Designing a nanobody against the XerC core-binding domain

The target is the core-binding domain of the tyrosine recombinase XerC from Methylobacterium nodulans. The site is a mostly helical surface where leucine, valine and alanine side chains lie among charged residues.

The target sequence is: PDLREAAAAWLAVLKTERRFSENTVEAYGRDLRQFLAHLARSGAAPDIPALVALKPRDLRAFMAARRAEGVSGRSLMRALAALRSFARHLD

The starting nanobody, 122 residues long, is: QVQLVESGGALVQPGGSLRLSCAASGFTLSNYLMRWYRQAPGKEREWVATILGRRSIIAYEDSVKGRFTISRDDARNTVYLQMNSLKPEDTAVYYCAKSTLRGALFGDSASWGQGTQVTVSS

Backbone model:
């Protein structure tokens, strides 16, 4: 499945099977979109194979960029939780 | 107990081909992200190829695209790396690794095999 389909399935699982609040599901969705937008800055929009090729330094670069944009530490920690959750879903 | 056993490494001439095998035991490899890495003397271990889970999503490092093919035989619980058009710079110990996308991205531990030596020399 493509990345958009995988993201939608992930969010549906969070809502229905994990019983996350609607606010949390929406926040996680935004966090993923922010990460994907970050990856797209240097080229074409990422696909799942591109995510599979990422390294921890890519995640650190994202976090540094978000801090430079003024994102709070709490929001960054939520973004990390969301990305970890999405990675687990793809696993 | 989780085990990964690489085999198939050999001395070959430039332009030659090899197929590496990674036999897995103690887990069902199609449930995981399986990767090949390589390490040349004095260099850091570098990623070569990945096959992810039940969906068989595949990615390659740029220098091996078109020359190397990762594949999986679920019945034999084995992952392969077919290496064609081999070059001296492909000389390295090749390692198979069991991981997850979560682990690869967040730096969590992976299980590794012992490695198999590939030498490309005239």
């Amino acid at each position: 499945p493509d990345l958009r389909e995988a993201a939608a399935a992930w969010l549906a699982v969070l809502k229905t099977e994990r019983r996350f609040s609607e606010n949390t599901v929406e926040a996680y969705g935004r966090d993923l979109r922010q990460f994907l937008a970050h990856l797209a800055r240097s080229g074409a929009a990422p696909d799942i194979p591109a995510l599979v090729a990422l390294k921890p330094r890519d995640l650190r670069a994202f976090m540094a960029a978000r801090r430079a944009e003024g994102v709070s530490g709490r929001s960054l920690m939520r973004a990390l939780a969301a990305l970890r959750s999405f990675a687990r879903h793809l696993d | 107990q989780v085990q990964l056993v690489e085999s198939g490494g050999a001395l070959v001439q430039p332009g030659g081909s090899l197929r590496l095998s990674c036999a897995a035991s103690g887990f069902t490899l199609s449930n995981y992200l399986m990767r090949w890495y390589r390490q040349a003397p004095g260099k850091e271990r570098e990623w070569v190829a990945t096959i992810l889970g039940r969906r068989s999503i595949i990615a390659y490092e740029d220098s091996v695209k078109g020359r190397f093919t990762i594949s999986r035989d679920d019945a034999r619980n084995t992952v392969y790396l077919q290496m064609n058009s081999l070059k001296p710079e492909d000389t390295a110990v090749y390692y198979c690794a069991k991981s997850t996308l979560r682990g690869a991205l967040f730096g969590d531990s992976a299980s590794w095999g012992q490695g198999t030596q590939v030498t490309v020399s005239s």

Every structure and binding effect described here is computed rather than measured. Residues are numbered sequentially along each chain, not by an antibody scheme. All changes are to the binder, each made on the best design so far, called the current lead.

In the binder's CDR3 loop, Arg102 lies against target Arg84, Ala87 and Arg88 and forms a salt bridge with Asp91, while Leu105 touches target Leu54 and Leu59. What do lysine in place of Arg102 and tyrosine in place of Leu105 do to engagement? It is predicted to weaken. Tyr105 hydrogen-bonds to the target's Leu51 backbone but leaves Leu59, and Lys102 lacks the salt bridge. Either loss may matter.

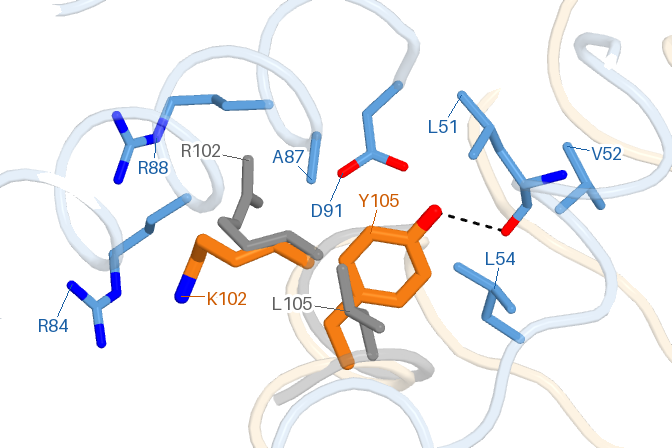
Lysine at 102 and tyrosine at 105 near target Leu54, Arg84 and Asp91, with old side chains gray, new ones orange and target residues blue. Throughout, dashed lines are the polar contacts of just the one model drawn; only those that persist from model to model count as bonds in the text.

Binder Thr100 touches target Asp91, and Leu101 rests against target Ala87 and Leu90. Would histidine in place of Thr100 and tyrosine in place of Leu101 be worth keeping? No, predicted binding declines sharply. No reliable bound arrangement emerges, perhaps because the rings lack room.

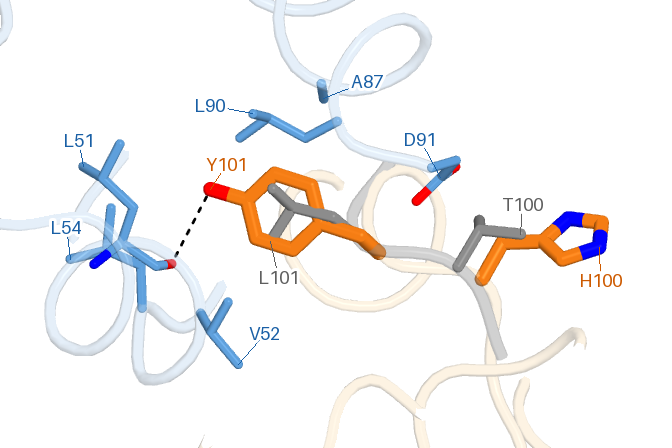
Histidine at 100 and tyrosine at 101, with target Ala87, Leu90 and Asp91.

Binder Arg35 hydrogen-bonds to the backbone of target Val52, and Gly107 grazes target Pro56. Is a design with tryptophan in place of Arg35 and methionine in place of Gly107 worse than the current lead? Yes, it is predicted to be worse. Trp35 only brushes target Lys55, Met107 finds no lasting partner, and Leu105 loses target Leu59. The missing hydrogen bond is a plausible cause.

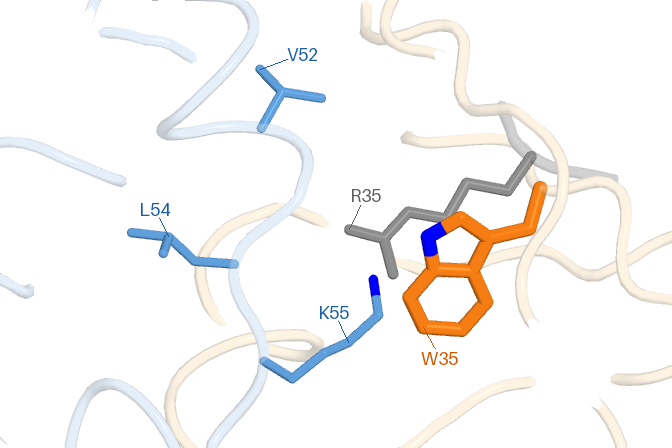
Tryptophan at 35, with target Val52, Leu54 and Lys55.

Binder Thr50 touches target Val52, while Phe106 sits among target Leu59, Leu83 and Arg84. Are phenylalanine in place of Thr50 and tyrosine in place of Phe106 likely to hurt? Yes, the predicted harm is large. The complex cannot be modelled with confidence, so crowding at 50 and a hydroxyl among leucines at 106 remain guesses.

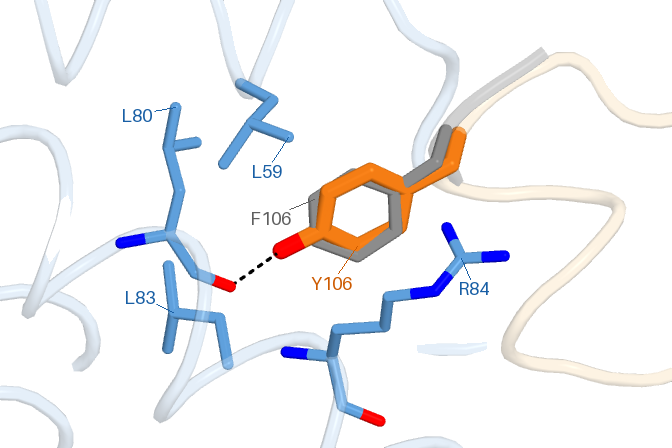
Tyrosine at 106, with target Leu59, Leu80, Leu83 and Arg84.

Binder Leu105 contacts target Leu54 and Leu59, and Asp108 forms a salt bridge with target Arg84. Do isoleucine in place of Leu105 and glutamate in place of Asp108 improve on the current lead? Yes, computed binding improves, and both carry forward. Each keeps its partners, while Arg35 gains a hydrogen bond to the target's Leu54 backbone and binder Ile57 reaches target Val52. Different branching and a longer acid may let the binder settle more closely.

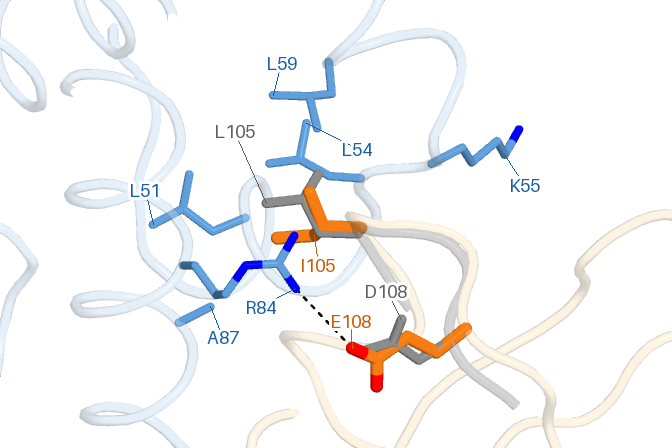
Isoleucine at 105 and glutamate at 108, with target Leu54, Leu59 and Arg84.

Binder Thr50 meets target Val52, and Leu101 meets target Ala87 and Leu90. Should tryptophan in place of both count as a gain in binding? No, a large loss is predicted. No dependable placement is found, possibly because these positions cannot hold so much bulk.

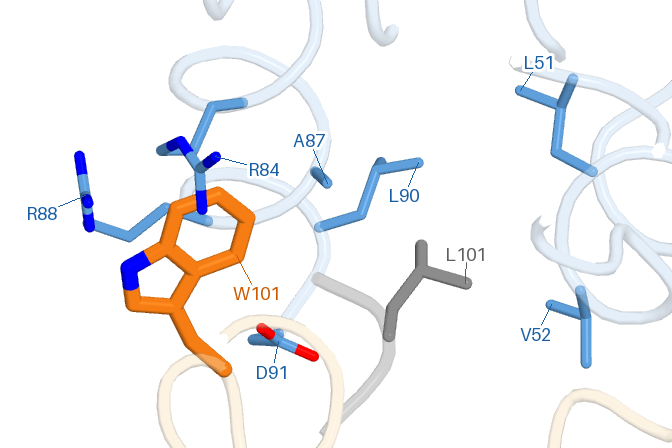
Tryptophan at 101, laid onto the earlier design's pose, with target Ala87, Leu90 and Asp91.

Binder Leu101 still lies against target Ala87 and Leu90, while Ala104 skims target Leu54, Lys55 and Pro56. What follows from methionine in place of Leu101 and isoleucine in place of Ala104? Predicted engagement is about the same, and the current lead stays. Met101 adds target Leu51 and Val52, and Ile104 leans on target Val52 and Leu54. Losses elsewhere, including hydrogen bonds from binder Arg35 and Arg102, may cancel those gains.

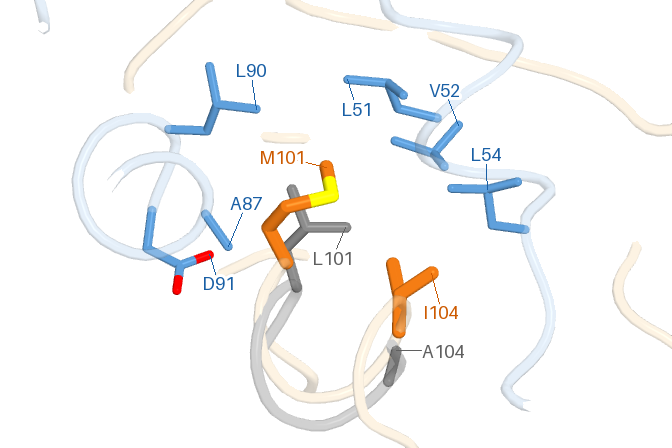
Methionine at 101 and isoleucine at 104, with target Leu51, Val52 and Leu54.

Leu52, in the binder's CDR2, hardly reaches target Val52, Leu90 and Asp91. Binder Arg102 pairs with Asp91 but sits near the target's positive Arg88. Would tryptophan in place of Leu52 and alanine in place of Arg102 be worth adopting? Yes, predicted binding improves, making this the current lead. Trp52 spans target Ile48, Val52 and Leu90, while Ala102 touches target Ala87 and keeps the backbone hydrogen bond to Asp91. Broader nonpolar coverage and less repulsion may outweigh the lost salt bridge, though their shares cannot be separated.

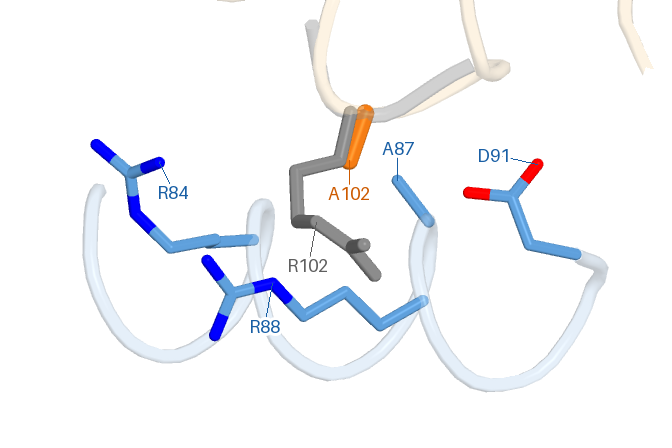
Alanine at 102, with target Arg84, Ala87, Arg88 and Asp91.

Binder Thr50 touches target Val52, and Ile105 now rests only on target Leu54. Is binding worse with serine in place of Thr50 and valine in place of Ile105? No, it is predicted to be equivalent, and neither is adopted. Ser50 hydrogen-bonds to the Val52 backbone, and Val105 touches target Leu54 and Leu59, so slightly smaller residues seem tolerated.

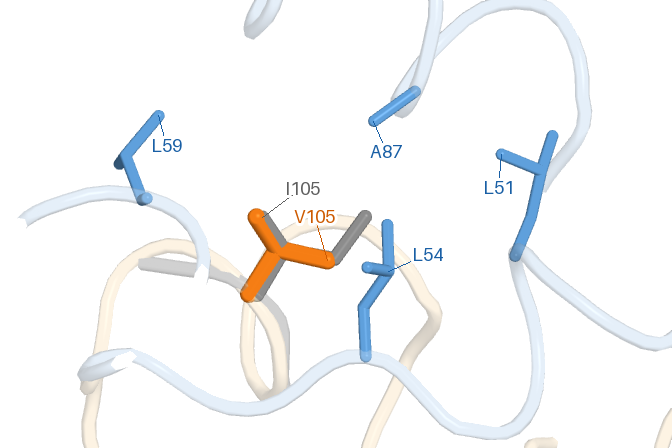
Valine at 105, with target Leu54 and Leu59.

Binder Arg35 bonds to the backbone of target Val52 and Leu54, and Phe106 nestles among target Leu59, Leu80, Leu83 and Arg84. Can you tell whether glutamate in place of both hurts? It does, severely, in the prediction. Glu35 forms a salt bridge with target Lys55 and Glu106 with target Arg84, but Glu108 loses its own. The new charge pairs apparently cannot replace the backbone bonds and leucine contacts.

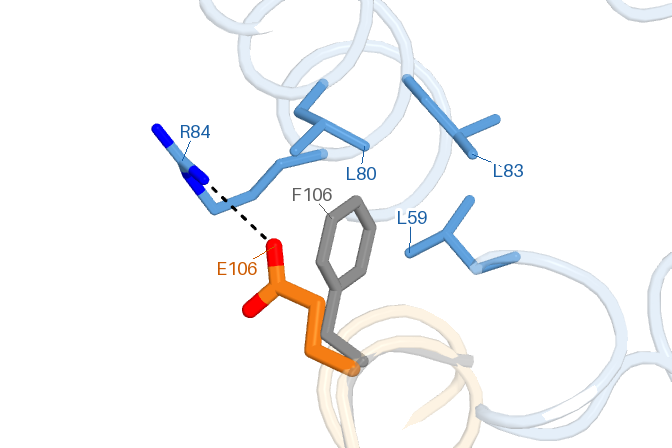
Glutamate at 106, with target Leu59, Leu80, Leu83 and Arg84.

Binder Leu101 contacts target Ala87 and Leu90, and Ile105 contacts target Leu54. Do isoleucine in place of Leu101 and leucine in place of Ile105 improve matters? No, modelled binding declines. Ile101 adds target Val52 and Leu105 adds target Leu59, so the contacts do not explain the result.

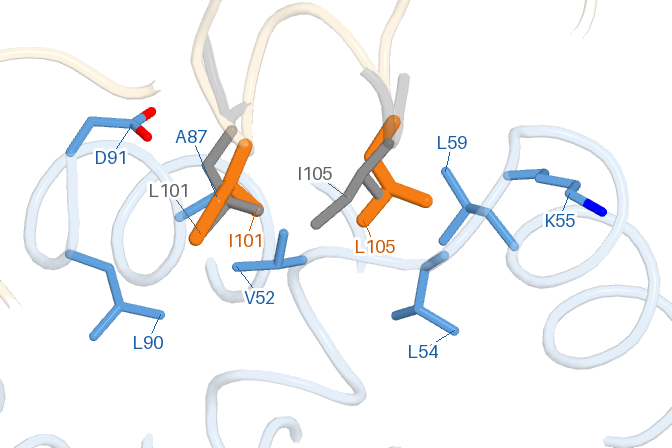
Isoleucine at 101 and leucine at 105, with target Val52, Leu54, Leu59 and Leu90.

Binder Ala102 touches target Ala87, with Ile105 again on target Leu54. Do arginine in place of Ala102 and leucine in place of Ile105 amount to a gain? No, the predicted effect is neutral, and the current lead stands. Arg102 contacts target Arg84 despite their like charges, Leu105 reaches target Leu59, and binder Arg54 bonds to the backbone of target Leu90 and Asp91. Meanwhile Arg35 loses target Leu54 and Trp52 loses target Ile48, which may even the balance.

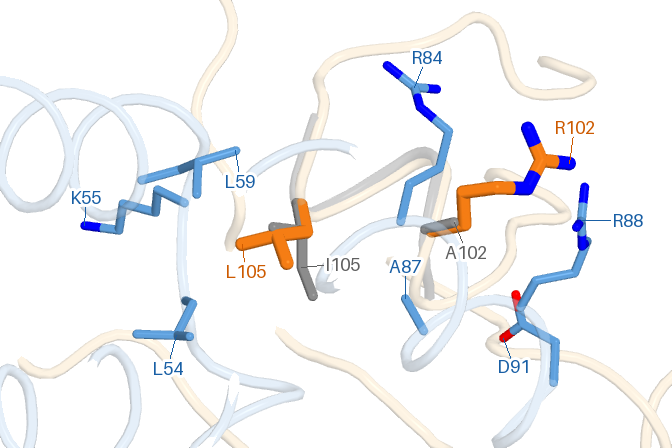
Arginine at 102 and leucine at 105, with target Leu54, Leu59, Arg84 and Ala87.

Binder Arg35 holds the backbone of target Val52 and Leu54, while Ile58 grazes target Pro49. Is the design worse with lysine in place of Arg35 and leucine in place of Ile58? Yes, weaker binding is expected. Leu58 stays marginal and Lys35 makes no stable contact, suggesting that positive charge cannot substitute for arginine's spread of hydrogen-bond donors.

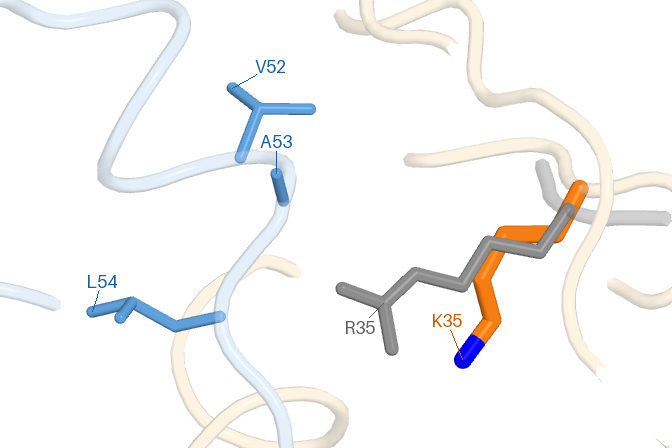
Lysine at 35, with target Val52, Ala53 and Leu54.

Binder Ala102 sits against target Ala87, while Ser109 has no consistent partner. Would methionine in place of Ala102 and glycine in place of Ser109 be worth keeping? Yes, computed binding improves, and this becomes the current lead. Met102 lies along target Arg84, Ala87 and Arg88, plausibly offering arginine's reach without its repulsion. Gly109 has no regular contact either, but could help through loop shape.

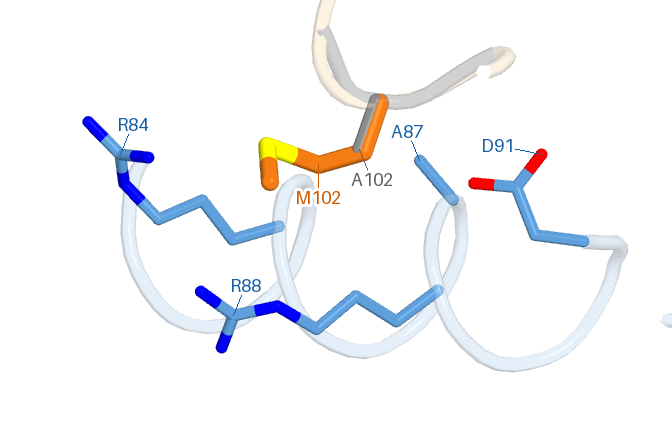
Methionine at 102, with target Arg84, Ala87, Arg88 and Asp91.

Binder Arg35 still bonds to target Val52 and Leu54, and Thr100 touches target Asp91. Is binding worse with tyrosine in place of Arg35 and glutamine in place of Thr100? Yes, it is predicted to be far worse. Gln100 keeps Asp91, but Tyr35 bonds only to Val52. Binder Leu101 also loses target Val52 and Phe106 loses target Leu80, so the disturbance seems to spread.

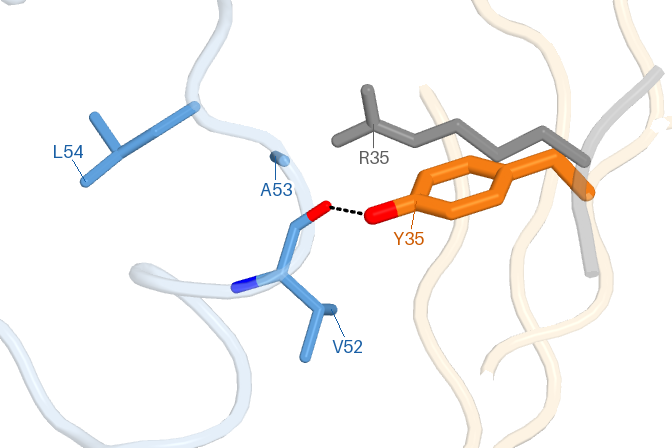
Tyrosine at 35, with target Val52, Ala53 and Leu54.

Binder Arg55 just brushes target Pro1, as Gly107 does target Pro56. Are phenylalanine in place of Arg55 and isoleucine in place of Gly107 likely to hurt? Yes, predicted binding falls steeply. Phe55 meets target Pro1 and Leu90, Ile107 meets target Pro56, and binder Glu61 pairs with target Lys55, although Phe106 loses target Leu80. These contacts hardly explain so large a fall; perhaps the loop needs glycine's flexibility.

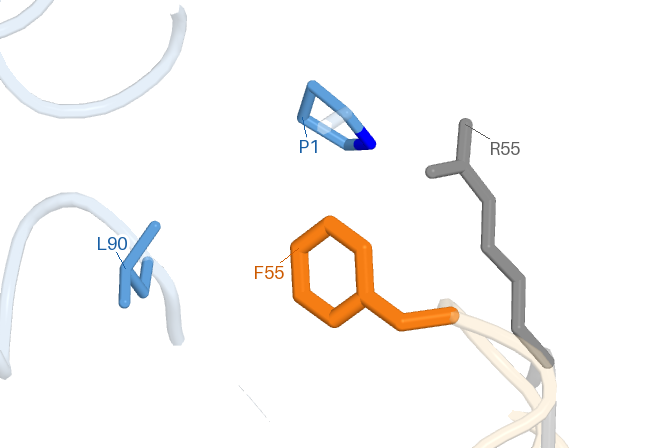
Phenylalanine at 55, with target Pro1 and Leu90.

Binder Ala59 touches target Val52 and Ala53, and Thr100 touches target Asp91. Do phenylalanine in place of Ala59 and arginine in place of Thr100 improve on the current lead? No, modelled binding declines greatly. Arg100 forms a salt bridge with Asp91 but approaches the target's positive Arg88. Phe59 reaches target Pro49 and Val52 while binder Trp47 and Ile57 lose contacts, as though the ring pushes its neighbours away.

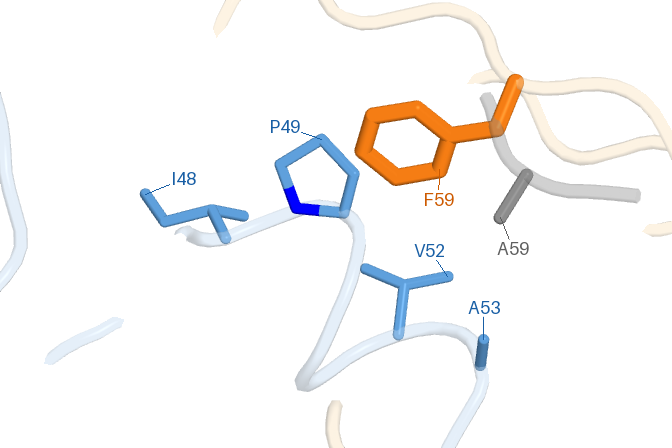
Phenylalanine at 59, with target Pro49, Val52 and Ala53.

Binder Trp52 covers target Ile48, Val52 and Leu90, and Ala59 meets target Val52 and Ala53. Is tyrosine in place of both a gain in binding? No, a heavy loss is predicted. Tyr52 keeps only Val52, Tyr59 keeps only Ala53, and binder Trp47 and Ile57 again lose contacts. Reduced coverage and crowding may both contribute.

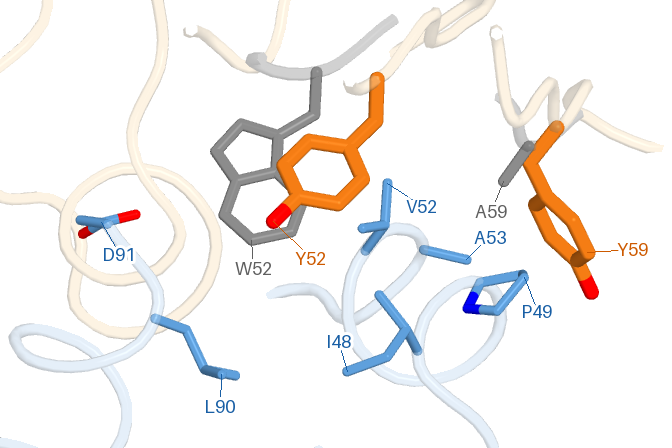
Tyrosines at 52 and 59, with target Ile48, Val52, Ala53 and Leu90.

Binder Trp52 covers that same patch, and Met102 lines target Arg84, Ala87 and Arg88. What do you expect from tyrosine in place of Trp52 and arginine in place of Met102? Predicted engagement is much weaker. Tyr52 touches target Val52 and bonds to the Leu90 backbone but loses Ile48, while Arg102 sits near both target arginines. Since an earlier design tolerates arginine here, repulsion alone is an unlikely explanation, and losing tryptophan probably matters.

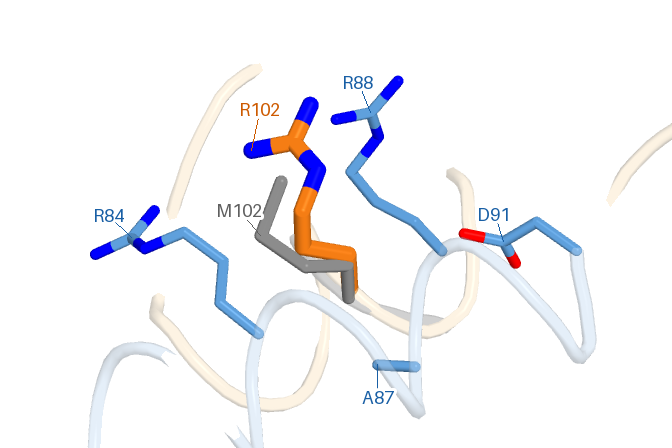
Arginine at 102, with target Arg84, Ala87, Arg88 and Asp91.

The best design overall carries tryptophan in place of Leu52, methionine in place of Arg102, isoleucine in place of Leu105, glutamate in place of Asp108 and glycine in place of Ser109. It is predicted to bind far better than the start, with a confidently modelled interface.

Its sequence is: QVQLVESGGALVQPGGSLRLSCAASGFTLSNYLMRWYRQAPGKEREWVATIWGRRSIIAYEDSVKGRFTISRDDARNTVYLQMNSLKPEDTAVYYCAKSTLMGAIFGEGASWGQGTQVTVSS

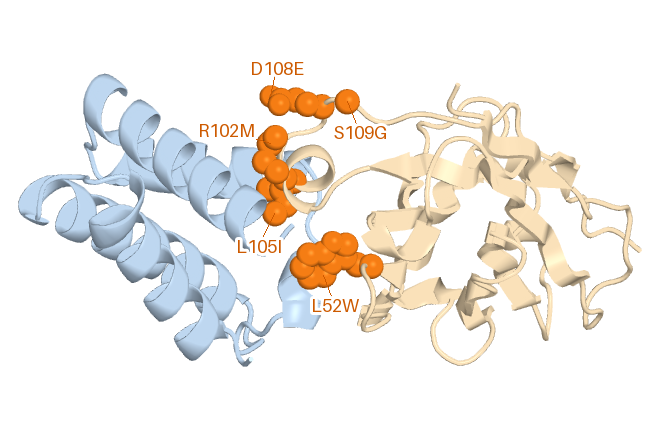
The whole final complex, target pale blue and binder pale orange, with side chains that differ from the start as orange spheres.

What, then, does this target want? The predictions favor nonpolar side chains matched to the available space: tryptophan at binder position 52 over target Ile48, Val52 and Leu90, phenylalanine at 106 among target Leu59, Leu80 and Leu83, leucine or perhaps methionine at 101, and isoleucine or valine at 105. Beside target Arg84 and Arg88, they favor a long, uncharged residue at 102. The preferred polar anchors are arginine at 35 for the backbone of target Val52 and Leu54, an acid at 108 for target Arg84, and backbone hydrogen bonds from 101 and 102 to target Asp91.

Because the changes come in pairs, these preferences are inferences. With that caution, the predictions favor keeping binder positions 50, 59, 100 and 107 small, and avoiding aromatic rings at 101, polar groups at 106, tyrosine at 52, and new salt bridges that cost backbone bonds or nonpolar contact.